# Editing a minibinder against a radical SAM protein

The target is a bacterial TIGR01212 family radical SAM protein.

Target sequence: MPELYNSLSSYLKSLFGCKVFKVTLDPGLSCPNRDGSKGVGGCAYCSSSTLLPKDHIPEAQIREQLLSGIEYVRKRHKAEKFIAYFQVNTNTHAPVDELKRLYEQALIPEVAAIAVSTRPDCLSNEVLDILCWLKTKKHLWLELGLQSANDATLALINRGHTKADFEGAAKRAAQRGLDVCAHIIIGLPGEGEKDALETTAFLNSLPIKGIKFHQLQIVRGTALEALWNKGEVRTQSLKEYASVMVKCIERLRGDIIIHRLCGDVPRQFLVAPVWGRSKFEVIEKITGLMKEQGTHQGALYAPI

Starting binder: QRLEEVTLEEAPEDIQRRIIEILANLAFRGFDGVNYFVIRSERGTIYLIVVKEEDGRTTFTIYRIH

This is the structural model for those sequences.
């Protein structure tokens, strides 16, 4: 049976011969949108300038975090290969000598791949040189936040970059041979199916290798919750989200690896949408609709 | 060090706000694996926040550190 979509797990299994497990690493780097070097106040959906206060208990060295995370996973799974995942904050926002020292700590035999999450505006040529060096050591991809291809939406959510900024960063990274995974949010304020399809079409035109989808989630205590309470923001039902996702996936180039189909926030913090489903049940809804419609990733892809 | 599990409502208001901001930030990036966050309140008390994904569910636990 052909696969319905090009999943990260299937790709990594084909590449390394086993399931590959993520270990999240926190180098303690600040976000430029919150530390004053690029802006303050942060994104409306992820805003905090105080996330890591000065008196933060010093984190273990990256090597120690990695080995501890591996041990944690091995006690619960038969795990052989790992992704060293620099996920928290902006992981290229430091002097390049410091970045190299941090990334070197992930270079152990158990690590099959490295992923680095960052912003489009944190990819100087000097940073790209370090990432290219790192790619010579391990399989590597960059996670770059786009959220939406609509500049008005990006401004509304205080993203601090434009569609063009993302395009430039993705092309520069790809020209250096780096694999880029774009992160997007479906159903941002004022957006619907048409906007999701336009973002998909925009990403199809770029030399990206991966995409990470999730739904808009309204978290308790955020500015977005205040708008929700006034009826000024809507979230999608599971049926609506799954329908939009199928349309996006069937129009997405078949070579793009899908890293994630939905997000999950601890239930006590989630204001909306409340679907009452696990991540796996959401994925099953999406794939069930794909099977019912007889479609697959790329089935309706129309090259420009 | 001794870890006392507390509910969100038992934590000081400044800690509650910081936790929400952390989770909102991570909601955009996705939660994978186990994440540990250490937050110092304005009154000096230290809190450990553990966020982990298991079996398609993301869980959240708060500890007050003594």
């Amino acid at each position: 049976m052909p696969e319905l979509y090009n999943s990260l797990s299937s790709y990594l299994k084909s590449l390394f011969g086993c399931k590959v497990f993520k270990v999240t690493l926190d180098p303690g780097l600040s976000c430029p949108n919150r530390d004053g070097s690029k802006g303050v106040g942060g994104c409306a959906y992820c805003s905090s300038s105080t996330l890591l206060p000065k008196d933060h208990i010093p984190e273990a060295q990256i090597r120690e975090q990695l080995l501890s995370g591996i041990e944690y996973v091995r006690k619960r799974h038969k795990a052989e290969k790992f992704i060293a995942y620099f996920q928290v904050n902006t992981n290229t926002h430091a002097p390049v000598d410091e970045l190299k020292r941090l990334y070197e700590q992930a270079l152990i035999p158990e690590v099959a791949a490295i992923a680095v999450s960052t912003r489009p505006d944190c990819l100087s040529n000097e940073v790209l040189d370090i990432l290219c060096w790192l790619k010579t050591k391990k399989h590597l991809w960059l996670e770059l936040g786009l959220q939406s291809a609509n500049d008005a939406t990006l401004a509304l959510i205080n993203r601090g970059h434009t569609k063009a900024d993302f395009e430039g960063a993705a092309k520069r990274a790809a020209q250096r041979g780096l694999d880029v995974c774009a992160h997007i949010i479906i159903g941002l304020p004022g957006e619907g199916e048409k906007d999701a399809l336009e973002t998909t079409a925009f990403l199809n035109s770029l030399p990206i290798k991966g995409i990470k989808f999730h739904q808009l989630q309204i978290v308790r205590g955020t500015a977005l919750e205040a708008l929700w309470n006034k009826g000024e923001v809507r979230t999608q039902s599971l049926k609506e989200y799954a329908s939009v996702m199928v349309k996006c996936i069937e129009r997405l180039r078949g070579d793009i690896i899908i890293h994630r189909l939905c997000g999950d926030v601890p239930r006590q913090f989630l204001v909306a949408p409340v679907w009452g489903r696990s991540k796996f049940e959401v994925i099953e809804k999406i794939t069930g609709l794909m099977k019912e419609q007889g479609t697959h990733q790329g089935a309706l892809y129309a090259p420009i | 060090q001794r870890l006392e599990e507390v509910t969100l409502e038992e934590a000081p208001e400044d800690i509650q706000r910081r936790i929400i901001e952390i989770l909102a930030n991570l909601a955009f990036r996705g939660f994978d694996g186990v994440n540990y966050f250490v937050i110092r309140s304005e009154r000096g008390t230290i809190y450990l926040i553990v966020v982990k994904e298991e079996d398609g569910r993301t869980t959240f636990t708060i500890y007050r550190i003594h």

The structures and binding effects described here, however plausible, are computed rather than measured.

## F28N/G56R

Problem: Is F28N/G56R predicted to bind better or worse than the starting design?

Solution: About the same, so the start remains the running best. In the binder's helix, N28 loses phenylalanine's contact with target I185 and its backbone hydrogen bond to H214, but bonds to target Q217. Loop residue R56 gives up a backbone bond to target K279, and the pose shifts.

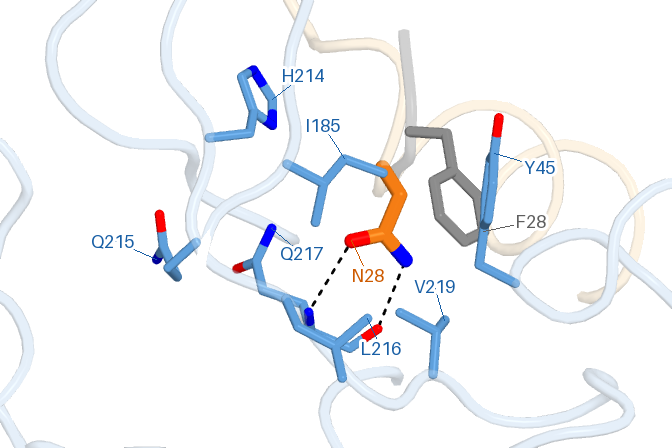
F28N near target Y45, I185, H214 and Q217, with the old side chain gray, the new one orange and target residues blue. Each close-up shows one of several predicted models, with close polar atoms joined by dashes; the text follows the consensus of the predictions, so the two can differ.

## F37N

Problem: Might F37N be expected to bind more poorly?

Solution: No; predicted binding improves, and this mutant becomes the running best. On the second strand, F37 only grazes target V88, and N37 only grazes target D26. The benefit may come from a shifted pose, in which binder N25 and G30 gain hydrogen bonds.

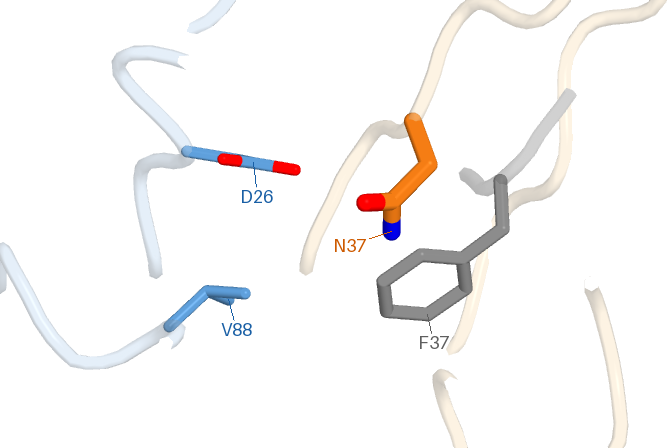
F37N with target D26 and V88.

## E53R

Problem: Would E53R be expected to raise or lower binding?

Solution: Lower it sharply, so E53 stays. This third-strand glutamate forms a salt bridge with target K279. The mutant cannot be placed reliably, but repulsion between arginine and lysine is a plausible cause.

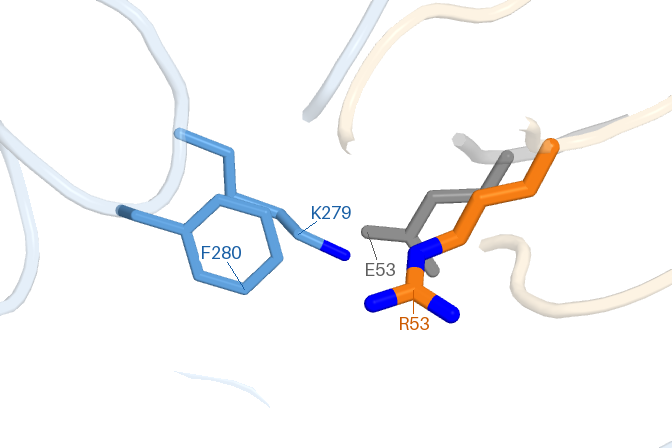
E53R with target K279 and F280.

## I20L/R40D

Problem: Does I20L/R40D bind better or worse in the model?

Solution: Worse, and both edits are dropped. Helix position 20 keeps target F269 but loses G221, while strand position 40 loses its faint contacts with target L52 and I57. The pose shifts too, and neither edit can be blamed alone.

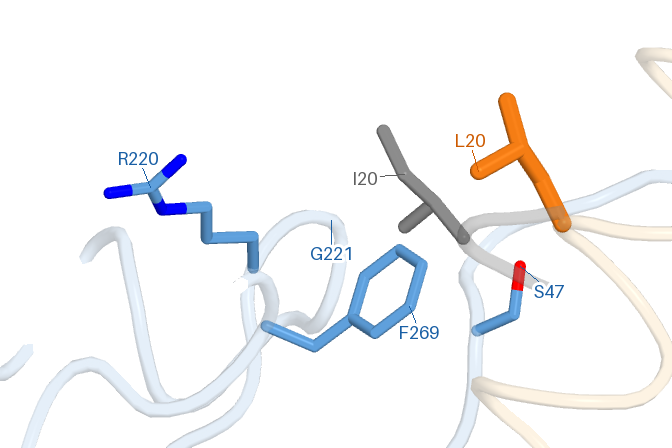
I20L with target G221 and F269.

## G30A

Problem: Should we expect poorer binding from G30A?

Solution: No; predicted binding is similar, and G30 stays. In the loop after the helix, alanine loses backbone hydrogen bonds to target Q87 and K212 but rests against H214 and R260, perhaps an even trade.

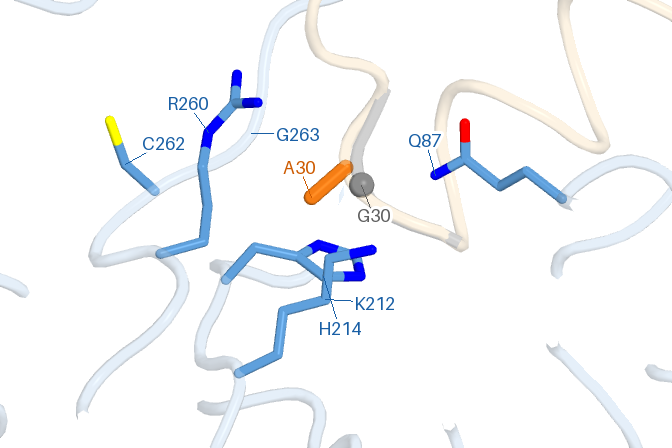
G30A with target Q87, K212, H214 and R260.

## G30L/G56V

Problem: Relative to the running best, would G30L/G56V raise or lower predicted binding?

Solution: Lower it, so both loop glycines remain. The G30 backbone bonds to target Q87, K212 and R260, and the G56 backbone to target K279. Bulky replacements may crowd these loops, though the mutant's placement is too uncertain to tell.

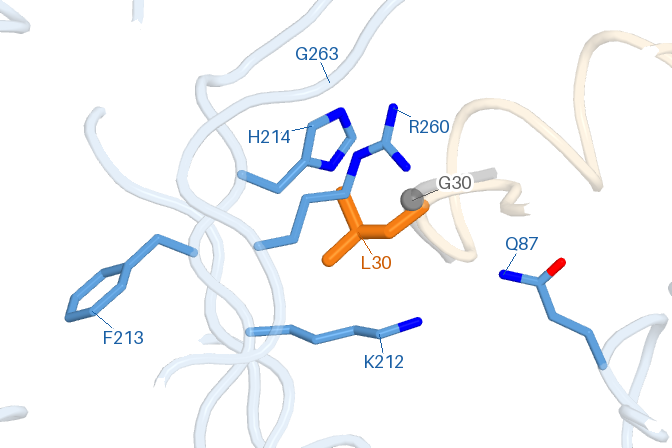
G30L with target Q87, K212 and R260.

## N35Y

Problem: Is N35Y predicted to bind better or worse?

Solution: Far better, and it joins F37N in the running best. On the second strand, asparagine contacts only target T24. Tyrosine gives up a hydrogen bond there but lies against target T24, D26 and V88 and bonds to D26. Its ring probably fills space that asparagine cannot, while its hydroxyl suits the aspartate.

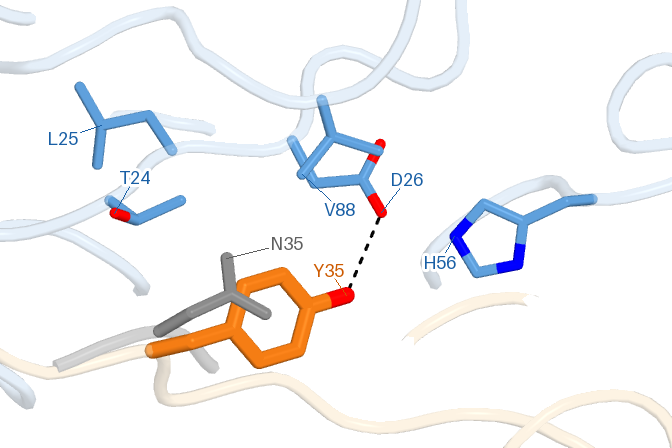
N35Y with target T24, D26 and V88.

## A27Y/D55L

Problem: Might A27Y/D55L bind more poorly?

Solution: Yes, poorer binding is expected, and neither edit is kept. Helix position 27 retains target V265 and adds P266, which binder L23 loses, suggesting that the ring displaces a neighbor. Loop position 55 skims target S278 and F280 either way, but its edit may also contribute.

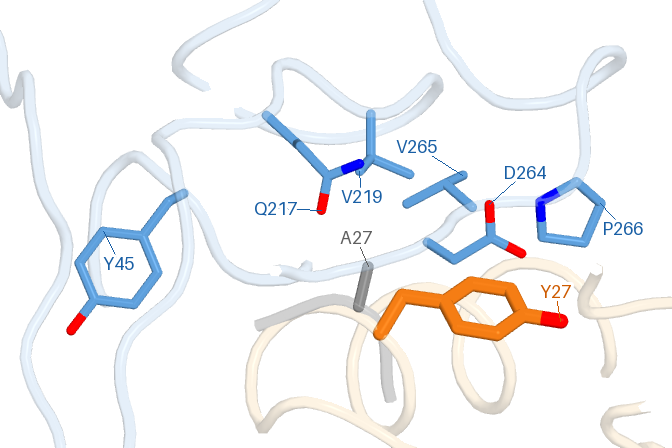
A27Y with target V265 and P266.

## G33Q/R57E

Problem: Would G33Q/R57E be expected to raise or lower binding?

Solution: Lower it, so the running best stands. Loop residue Q33 gains packing against target F21 and K22. On the fourth strand, E57 keeps target S278 and forms a salt bridge with R267, but sits near the negative D264. That repulsion, or lost flexibility at binder position 33, may outweigh the gains.

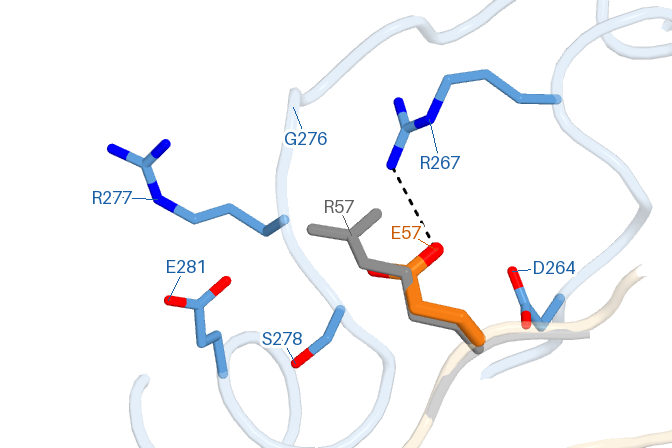
R57E with target D264, R267 and S278.

## L8F

Problem: Does L8F bind better or worse in the model?

Solution: Neither, and L8 stays. Both side chains lean on target F269 from a binder loop, so the aromatic ring appears to add little.

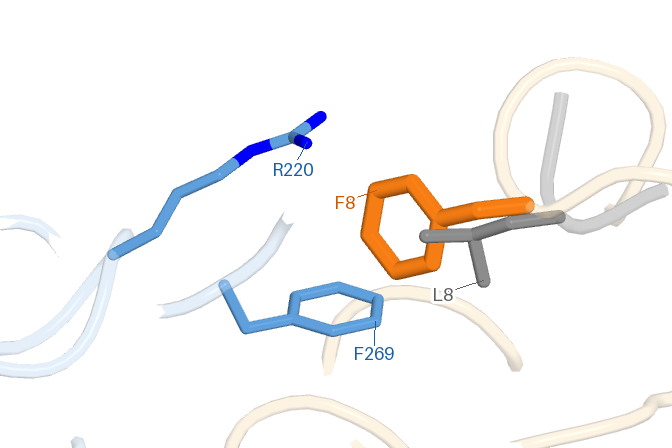
L8F with target R220 and F269.

## L26H

Problem: Should we expect poorer binding from L26H?

Solution: Yes; predicted binding drops, and leucine remains. Neither residue makes much target contact from this helix position. Histidine may instead unsettle its neighbors: binder N25 loses a hydrogen bond to target N89, and binder R29 loses one to target Q87.

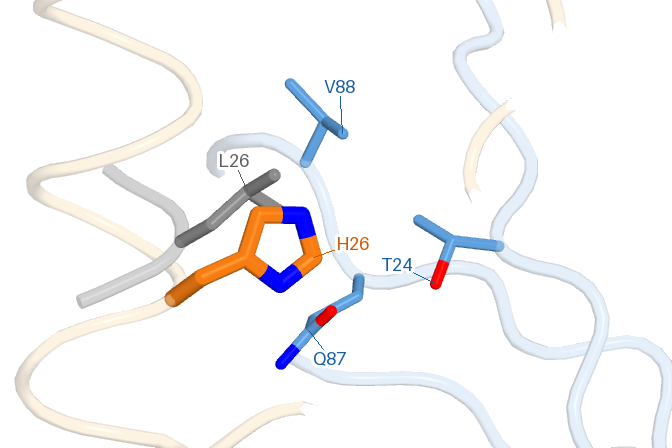
L26H with target T24, Q87 and V88.

## R18M/F28W

Problem: Would R18M/F28W raise or lower predicted binding?

Solution: Neither, so these helix edits are left behind. W28 keeps phenylalanine's contacts and adds target C46, I157 and L188. M18 trades a hydrogen bond to target D55 for packing against D55 and H56. The added contact brings no evident net benefit.

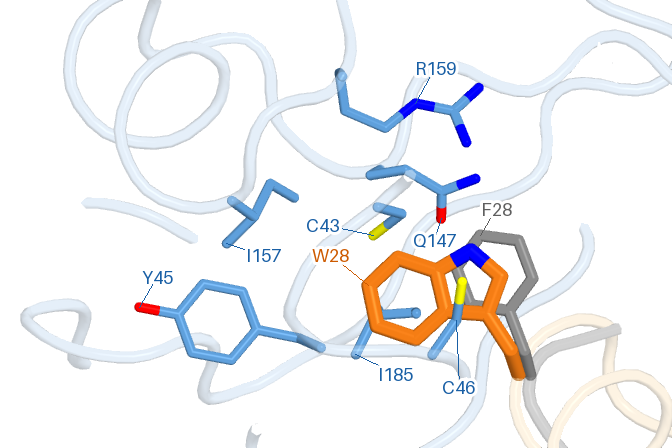
F28W with target Y45, C46, I157 and I185.

## N25S

Problem: Is N25S predicted to bind better or worse?

Solution: About the same, and N25 stays in the helix. Serine loses the hydrogen bond to target N89's side chain but keeps the bond to its backbone, which may be enough.

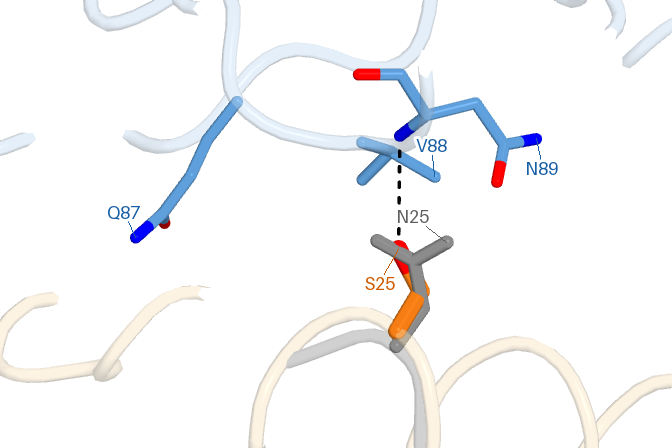
N25S with target Q87, V88 and N89.

## R29Y/N37T

Problem: Might R29Y/N37T bind more poorly?

Solution: Yes, far poorer binding is expected, and the pair is dropped. In the helix, Y29 loses arginine's hydrogen bonds to target S117 and the N89 backbone, perhaps because a rigid ring cannot match that flexible, polar reach. Strand residue T37 also loses target P58 and Q65, so either edit could be responsible.

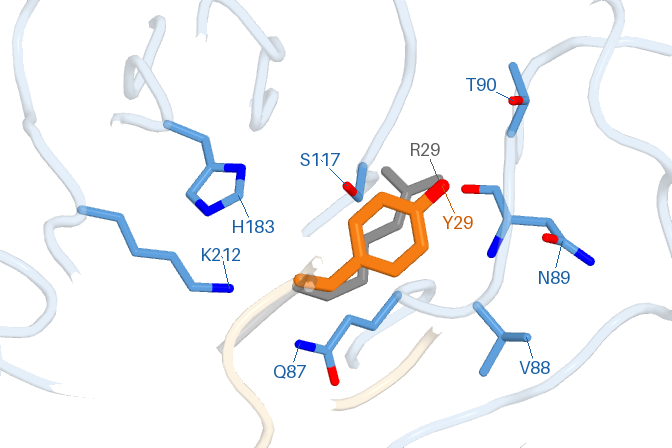
R29Y with target Q87, N89 and S117.

## I20Q/D32E

Problem: Would I20Q/D32E be expected to raise or lower binding?

Solution: Neither, so the running best is unchanged. Helix residue Q20 keeps target F269 and adds a hydrogen bond to the R220 backbone. Loop residue E32 preserves the salt bridges to target K22 and R260 and adds K212, suggesting that either acid suits this basic patch.

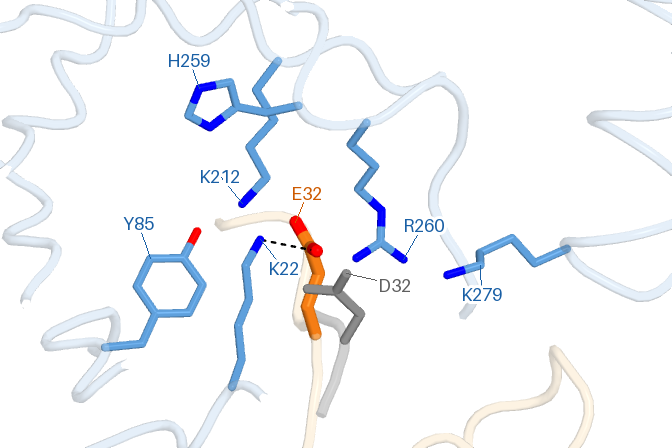
D32E with target K22, K212 and R260.

## I46K/K52L

Problem: Does I46K/K52L bind better or worse in the model?

Solution: Better, and both third-strand edits are carried forward. K46 brushes target E59, where isoleucine has no lasting contact. L52 touches target Y72 more lightly than lysine does and grazes R76. These slight contacts do not explain the gain, which may be indirect: binder E9, Y36 and E54 now engage target R220, Y72 and H77, respectively.

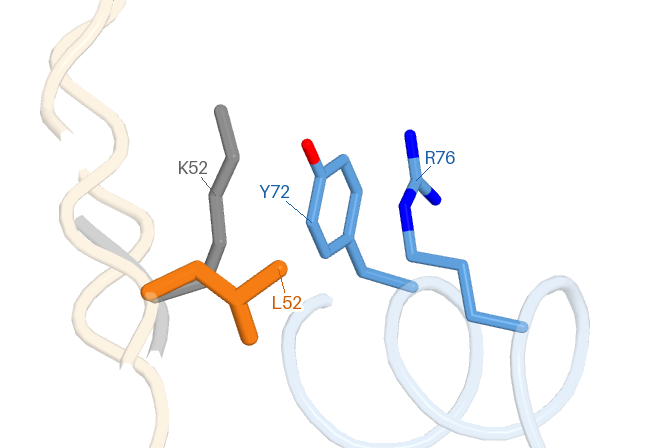
K52L with target Y72 and R76.

## N25E

Problem: Should we expect poorer binding from N25E?

Solution: No; predicted binding is similar, and N25 remains. Like serine at this helix position, glutamate keeps the hydrogen bond to target N89's backbone and loses the bond to its side chain. It also reaches target L52.

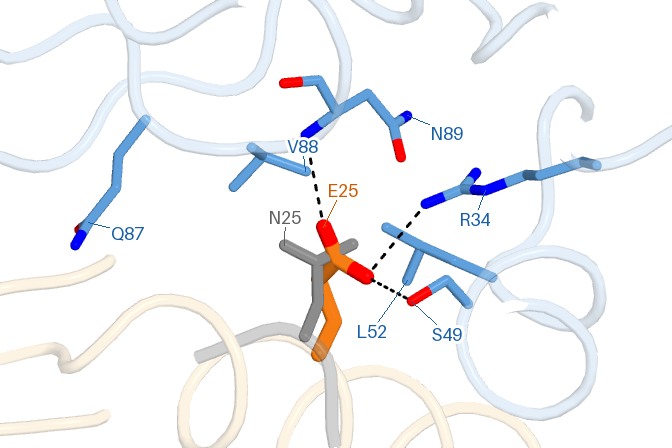
N25E with target L52, V88 and N89.

## N35Y/F37N/I46K/K52L

The best design overall carries these four edits and is predicted to bind far better than the start.

Final binder: QRLEEVTLEEAPEDIQRRIIEILANLAFRGFDGVYYNVIRSERGTKYLIVVLEEDGRTTFTIYRIH

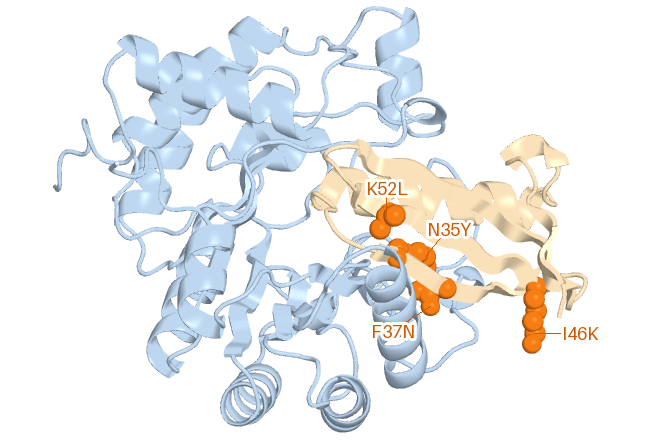
The final complex, with the target pale blue, the binder pale orange and the edited side chains as orange spheres.

## What this target wants from a binder

The predictions favor tyrosine at binder position 35, against target T24, D26 and V88, and asparagine over phenylalanine at 37. They also favor binder K46 and L52, tested only together.

Polar contacts appear to carry much of the interface. The favored designs have glutamate at 53 facing target K279, either acid at 32 beside target K22 and R260, and arginine at 29 reaching target N89 and S117. Position 25 accepts asparagine, serine or glutamate, all bonding to the target's N89 backbone.

Binder L8, L23 and F60 cover the hydrophobic patch at target P266 and F269. Binder F28 lies against target Y45, though mutants with asparagine or tryptophan there fare similarly.

The predictions argue against arginine at binder position 53 and histidine at 26. Paired edits also suggest, less firmly, keeping positions 27 and 30 small and avoiding a negative charge beside target D264.